Interviewer: The target is bacterial ribose-5-phosphate isomerase: MKKIFLSSDHAGYKLKELIKLHLDKKKINYTDLGPFNSESVDYPDYAHKVAKKVKTNNNHAGILVCGSGMGMNIAANRHKNIRAAQCFNLKSTKLSRLHNNANIITLGSRLLTKKTAINCVSVFLNTKFEGGRHAKRIKKI

The starting nanobody is: QLQLVESGGGLVQAGGSMRLSCAASRNVRIPVAGWHRQAPGKQRELVAKIAFDYAIYADSVKGRFTISRDNTKNTVYLQMNSLKVEDTAVYYCAARIPGLPYDYWGQGTQVTVSS

Designer: All structures and binding changes here are computed predictions, not measurements.

Interviewer: Numbering each chain sequentially, the first candidate has Ala51Val, Phe52Leu and Gly99Ala. In the binder's CDR2, Ala51 touches target Leu21, and Phe52 meets target Tyr13, Lys14 and Glu17. In CDR3, Gly99 shares a backbone hydrogen bond with target Phe36. Is predicted binding firmer than in our reference, the starting design?

Designer: No, far weaker. No reliable pose emerges, and any of the three substitutions could be responsible.

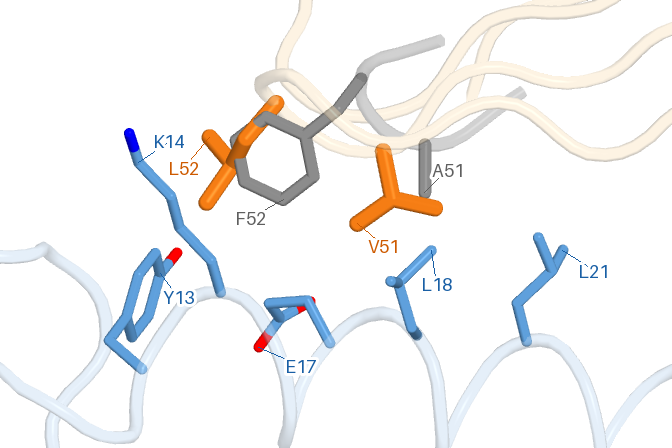
Phe52Leu and Ala51Val, with old side chains gray and new ones orange, beside target Tyr13, Lys14, Glu17 and Leu21 in blue. In every panel, a dashed line is a polar contact in that particular model; only those that persist from model to model count as bonds in the text.

Interviewer: CDR3's Arg96 forms a salt bridge with target Asp32 and lies near target Lys20, another positive charge. Does Arg96Tyr undermine the reference?

Designer: Yes, predicted binding falls sharply, and the nanobody's placement becomes uncertain. Arginine's charge or flexible reach probably outweighs any repulsion from that lysine.

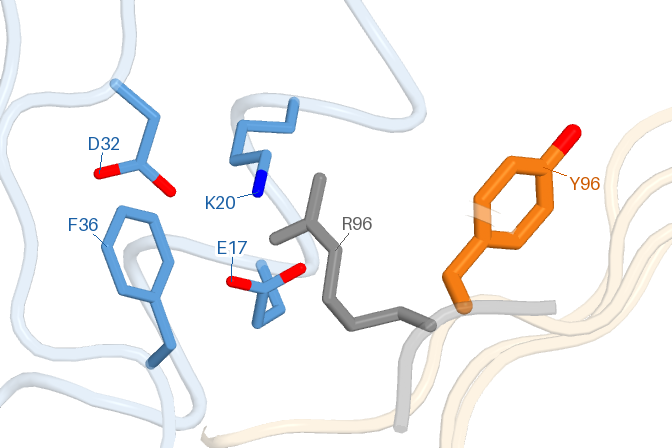
Arg96Tyr beside target Glu17, Lys20, Asp32 and Phe36.

Interviewer: Next come Phe52Trp, Ile56His and Pro101Ile. Phe52 covers the target's Tyr13 patch, CDR2's Ile56 lies against target Leu21, Asp24 and Lys25, and CDR3's Pro101 rests on target Phe36. Is affinity gained or lost?

Designer: Much predicted affinity is lost, with no dependable pose. Tryptophan may crowd the helical surface, but I can't separate the three effects.

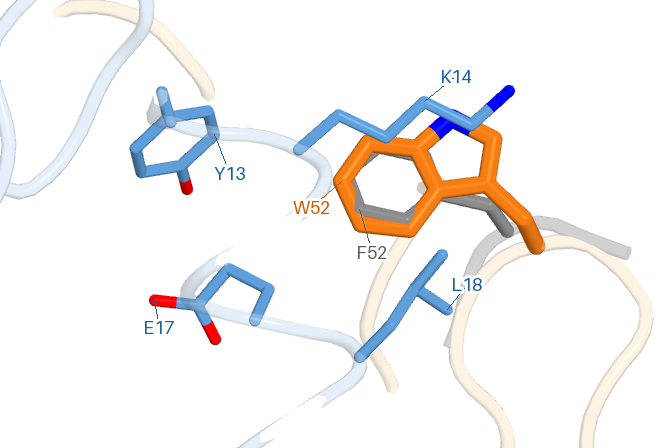
Phe52Trp beside target Tyr13, Lys14, Glu17 and Leu18.

Interviewer: CDR1's Val32 only grazes target Glu17. Does Val32Glu hold the target more firmly?

Designer: No, less firmly in the prediction. The new glutamate presses against target Glu17, so repulsion between the acids is a likely cause. Binder Arg96 also loses its salt bridge to target Asp32.

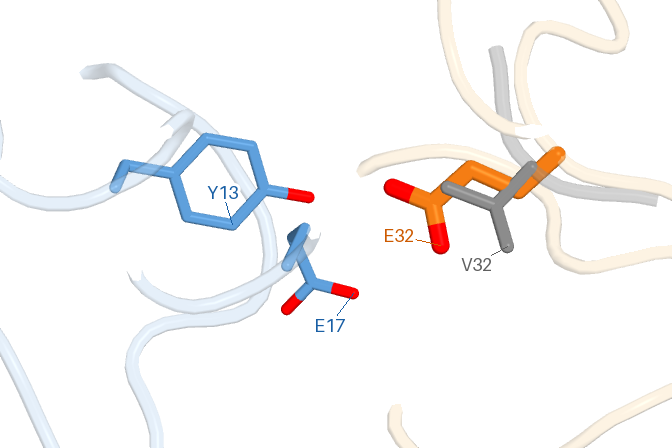
Val32Glu beside target Tyr13 and Glu17.

Interviewer: Ala51Arg and Phe52Val replace the pair facing the target helix from Tyr13 to Leu21, while Pro98Gly replaces a CDR3 residue brushing target Phe36 and Asn37. Do they undermine the reference?

Designer: Yes, modelled binding is far worse, and there is no trustworthy pose. Arginine may be too large for alanine's spot, though the valine could also cost packing and the glycine loosen the loop.

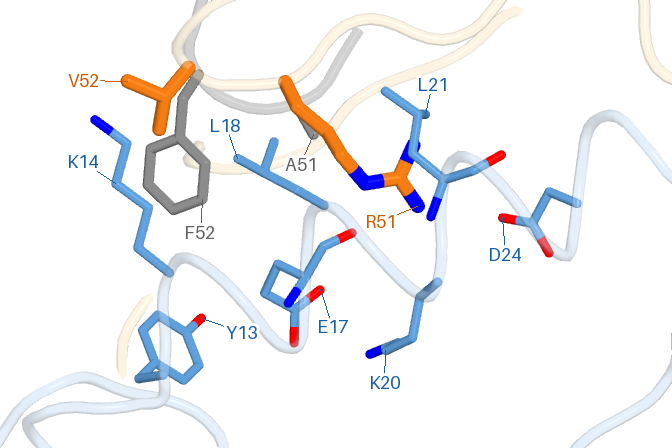
Ala51Arg and Phe52Val, laid onto the reference pose, near target Tyr13, Glu17, Lys20 and Leu21.

Interviewer: Now take Val32Ile, Ala51Leu and Tyr54Leu. Val32 skims target Glu17, Ala51 meets target Leu21, and CDR2's Tyr54 lies against target Leu18 and Lys114. Does affinity rise or fall?

Designer: It is predicted to fall steeply. The complex is too uncertain to read, so crowding at position 51 and loss of the ring at 54 are only possibilities.

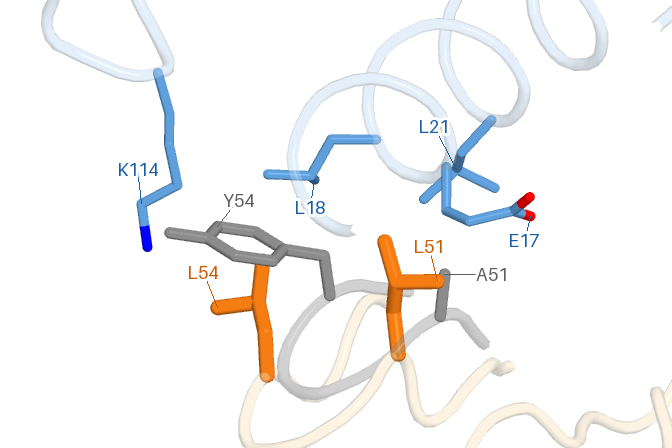
Ala51Leu and Tyr54Leu beside target Glu17, Leu18, Leu21 and Lys114.

Interviewer: Ile56Met changes just the residue touching target Leu21, Asp24 and Lys25. Is the hold any firmer?

Designer: No, it is computed to be about as firm. Methionine keeps target Leu21 and Lys25 but gives up Asp24, suggesting that another hydrophobic side chain can do much the same job. The reference keeps isoleucine.

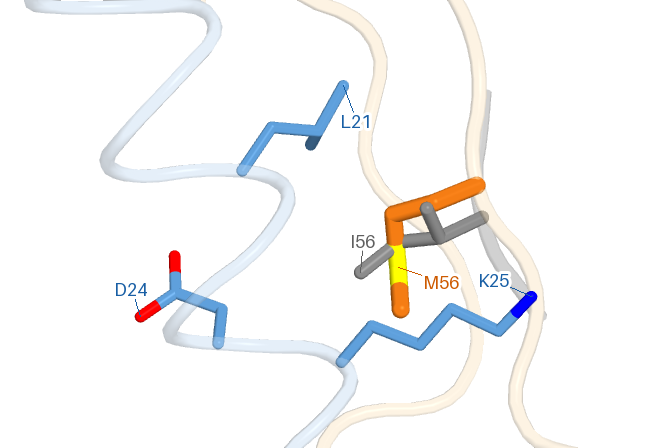
Ile56Met beside target Leu21, Asp24 and Lys25.

Interviewer: CDR1's Pro31 makes no consistent contact with the target. Does Pro31Ala undermine what the reference does well?

Designer: No, it builds on it, with better predicted binding, and becomes the reference. Alanine makes no lasting contact either, and binder Arg96 loses its salt bridge to target Asp32, so the contacts don't explain the gain. Removing proline may let the loop settle differently.

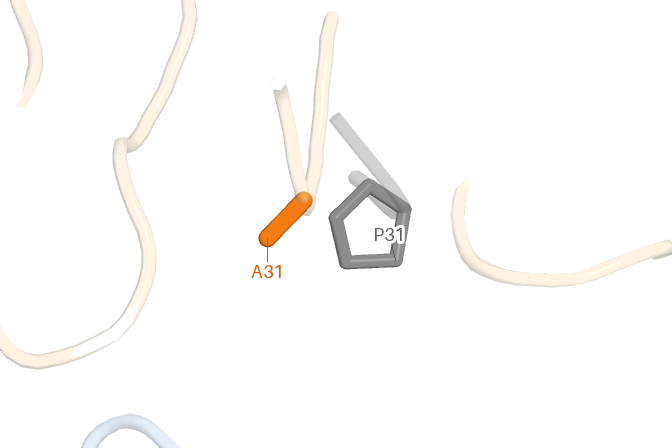
Pro31Ala, with no target residue close enough to be drawn.

Interviewer: On that background come Ala58Tyr, Pro98Leu and Gly99Asn. CDR2's Ala58 has no regular target partner, Pro98 brushes target Phe36 and Asn37, and Gly99 bonds to that phenylalanine's backbone. Does this candidate gain or lose affinity?

Designer: It gains predicted affinity, and all three enter the reference. Tyr58 reaches target Lys27, and Leu98 rests against target Asn37. Asn99 keeps the backbone bond while touching and hydrogen-bonding to that same Asn37. Binder Arg96 adds a hydrogen bond to target Tyr13 and contact with target Phe36, although target Lys25 loses a hydrogen bond and a salt bridge to binder Tyr57 and Asp59, respectively. The broader packing may outweigh those losses, but no single substitution can take the credit.

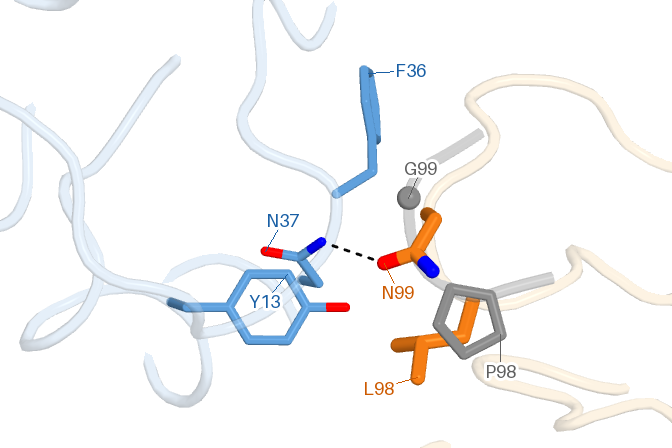
Gly99Asn and Pro98Leu beside target Tyr13, Phe36 and Asn37.

Interviewer: With Asn99 now bonded to target Phe36 and Asn37, does Asn99Met bind more firmly?

Designer: No, far less firmly, as modelled. Methionine still touches target Asn37, but both hydrogen bonds disappear. The backbone bond may need a loop shape that methionine adopts less readily.

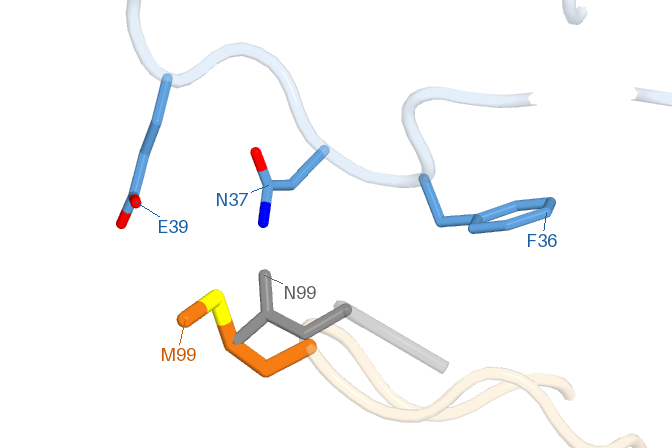
Asn99Met beside target Phe36, Asn37 and Glu39.

Interviewer: Next are Arg96Ile, Leu100Val and Pro101Val in CDR3. Arg96, still near target Lys20, now has a hydrogen bond to target Tyr13 and a salt bridge to target Glu17. It and Pro101 lie against target Phe36, which Leu100 only skims. Does this set undermine the reference?

Designer: Yes, predicted binding drops greatly, leaving no credible pose. Losing arginine's polar contacts would fit the Arg96Tyr result, though either valine could contribute.

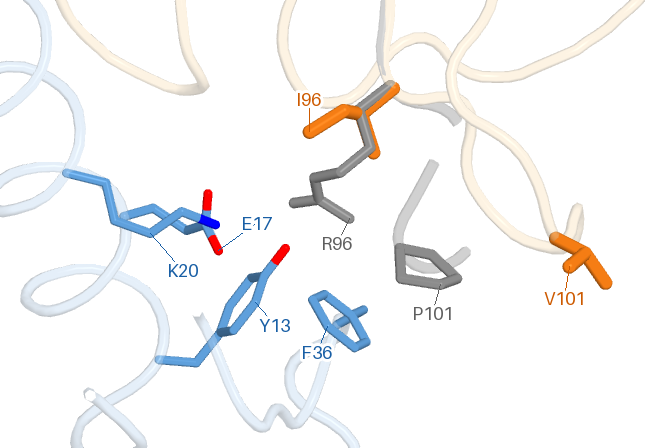
Arg96Ile and Pro101Val, laid onto the reference pose, near target Tyr13, Glu17, Lys20 and Phe36.

Interviewer: Leu100Ser alone alters that glancing contact with target Phe36. Is there a gain or loss of affinity?

Designer: Neither is predicted, so leucine stays. Serine touches just as lightly, which suggests that this side chain contributes little.

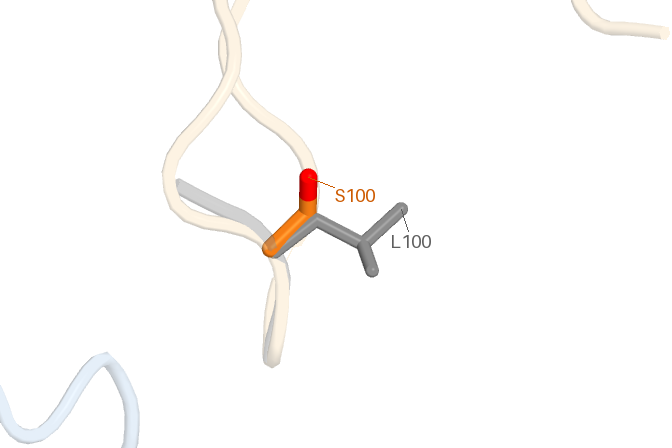
Leu100Ser, with no target residue near enough to show.

Interviewer: Consider Phe52Tyr, Ile56Val and Tyr57Arg in CDR2. Phe52 covers target Tyr13, Lys14 and Glu17, Ile56 meets target Leu21, Asp24 and Lys25, and Tyr57 grazes that last lysine. Is the target held more firmly?

Designer: No, the expected hold is far weaker, and the placement is unreliable. The added hydroxyl might not fit, valine might fall short, or arginine might repel target Lys25. This candidate can't distinguish among them.

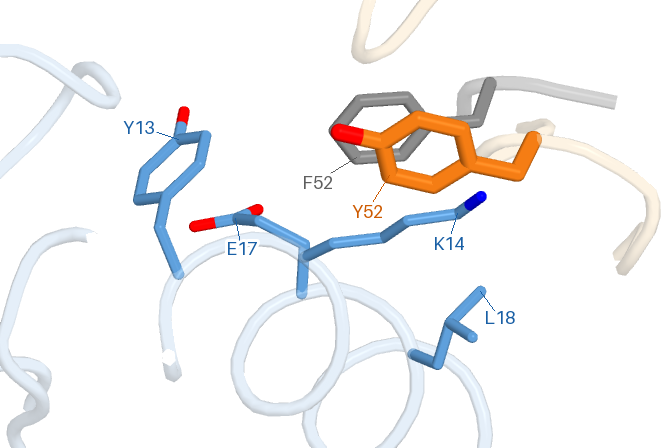
Phe52Tyr beside target Tyr13, Lys14, Glu17 and Leu18.

Interviewer: Asn99Gly restores glycine where asparagine bonds to target Asn37 and the backbone of target Phe36. Does that undermine the reference?

Designer: No, it improves predicted binding and becomes the reference. Glycine keeps only the backbone bond, so asparagine's extra contacts appear dispensable. Both residues tolerate unusual backbone angles, glycine most easily, which could explain why it leads and methionine trails. The earlier gain therefore probably comes from Ala58Tyr, Pro98Leu or both.

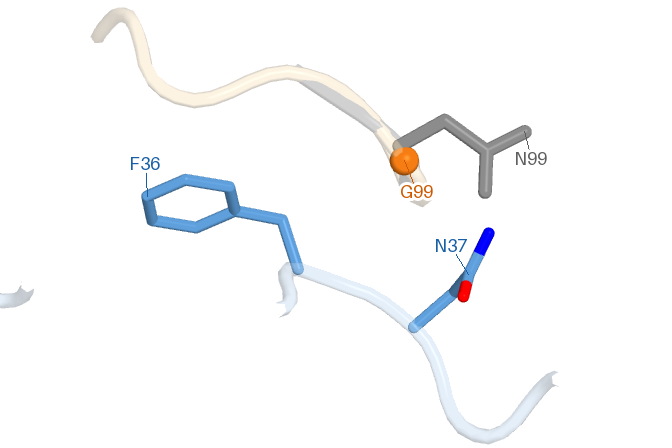
Asn99Gly beside target Phe36 and Asn37.

Interviewer: Phe52Val, now by itself, replaces the ring against target Tyr13, Lys14 and Glu17. Is affinity gained or lost?

Designer: The predicted loss is large, with no convincing pose, and this time it traces to one position. Short, branched valine probably can't cover the target's tyrosine and the neighbouring carbon chains as phenylalanine does.

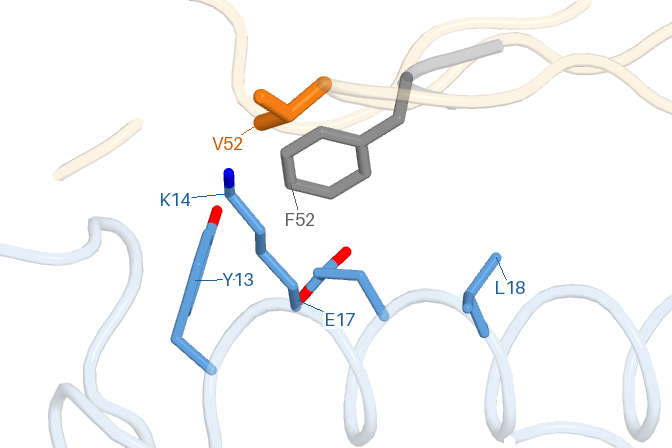
Phe52Val beside target Tyr13, Lys14, Glu17 and Leu18.

Interviewer: Leu98 rests against target Asn37. Does Leu98Tyr make binding firmer?

Designer: No, it is modelled as about equally firm, so leucine stays. Tyrosine touches target Tyr13 and Asn37 and hydrogen-bonds to the backbone and side chain of target Ser38. Those bonds may merely repay the cost of displacing water.

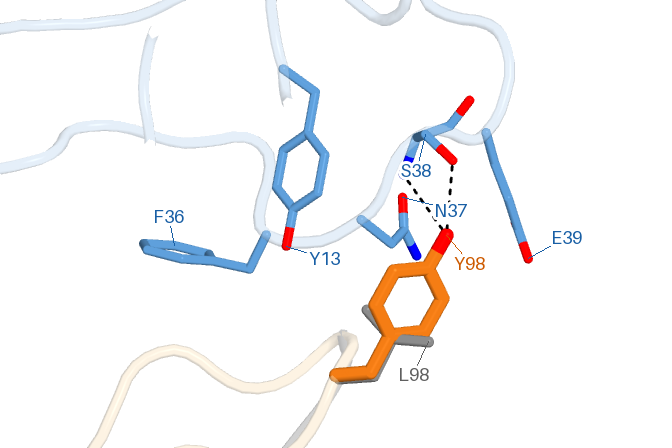
Leu98Tyr beside target Tyr13, Phe36, Asn37 and Ser38.

Interviewer: Which design ranks highest overall?

Designer: The one carrying Pro31Ala, Ala58Tyr and Pro98Leu, with the original Gly99. It is predicted to bind far better than the start: QLQLVESGGGLVQAGGSMRLSCAASRNVRIAVAGWHRQAPGKQRELVAKIAFDYAIYYDSVKGRFTISRDNTKNTVYLQMNSLKVEDTAVYYCAARILGLPYDYWGQGTQVTVSS

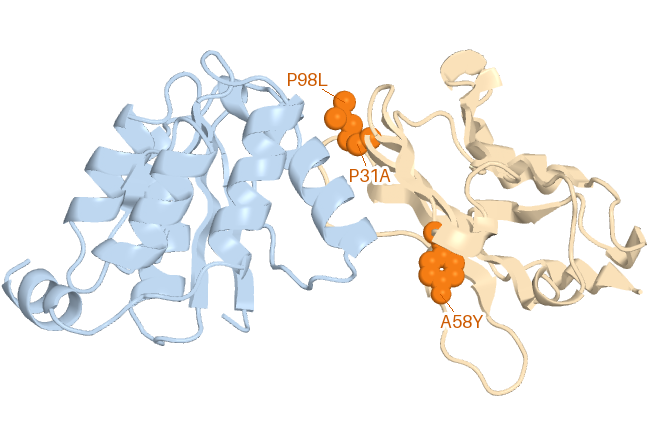
The whole final complex, with the target pale blue, the binder pale orange and the side chains that differ from the start as orange spheres.

Interviewer: What does this target want from a binder?

Designer: The predictions favor a hydrophobic CDR2 face against the target's helical surface. That means phenylalanine at 52 over target Tyr13, Lys14 and Glu17, and isoleucine or methionine at 56 against target Leu21. Small Ala51 and aromatic Tyr54 and Tyr58 extend that face, though their evidence comes from combined substitutions. Binder Lys49 adds a salt bridge to target Asp24, whose worth is untested.

In CDR3, they favor arginine at 96 to engage target Tyr13, Glu17 and Phe36, and leucine or tyrosine at 98 against target Asn37. Gly99 bonds to the backbone of target Phe36 while Pro101 rests against that residue, and position 100 accepts leucine or serine. In CDR1, alanine is preferred to proline at 31.

They disfavor glutamate at 32 facing target Glu17, valine at 52, tyrosine at 96, and methionine at 99, which costs the backbone hydrogen bond.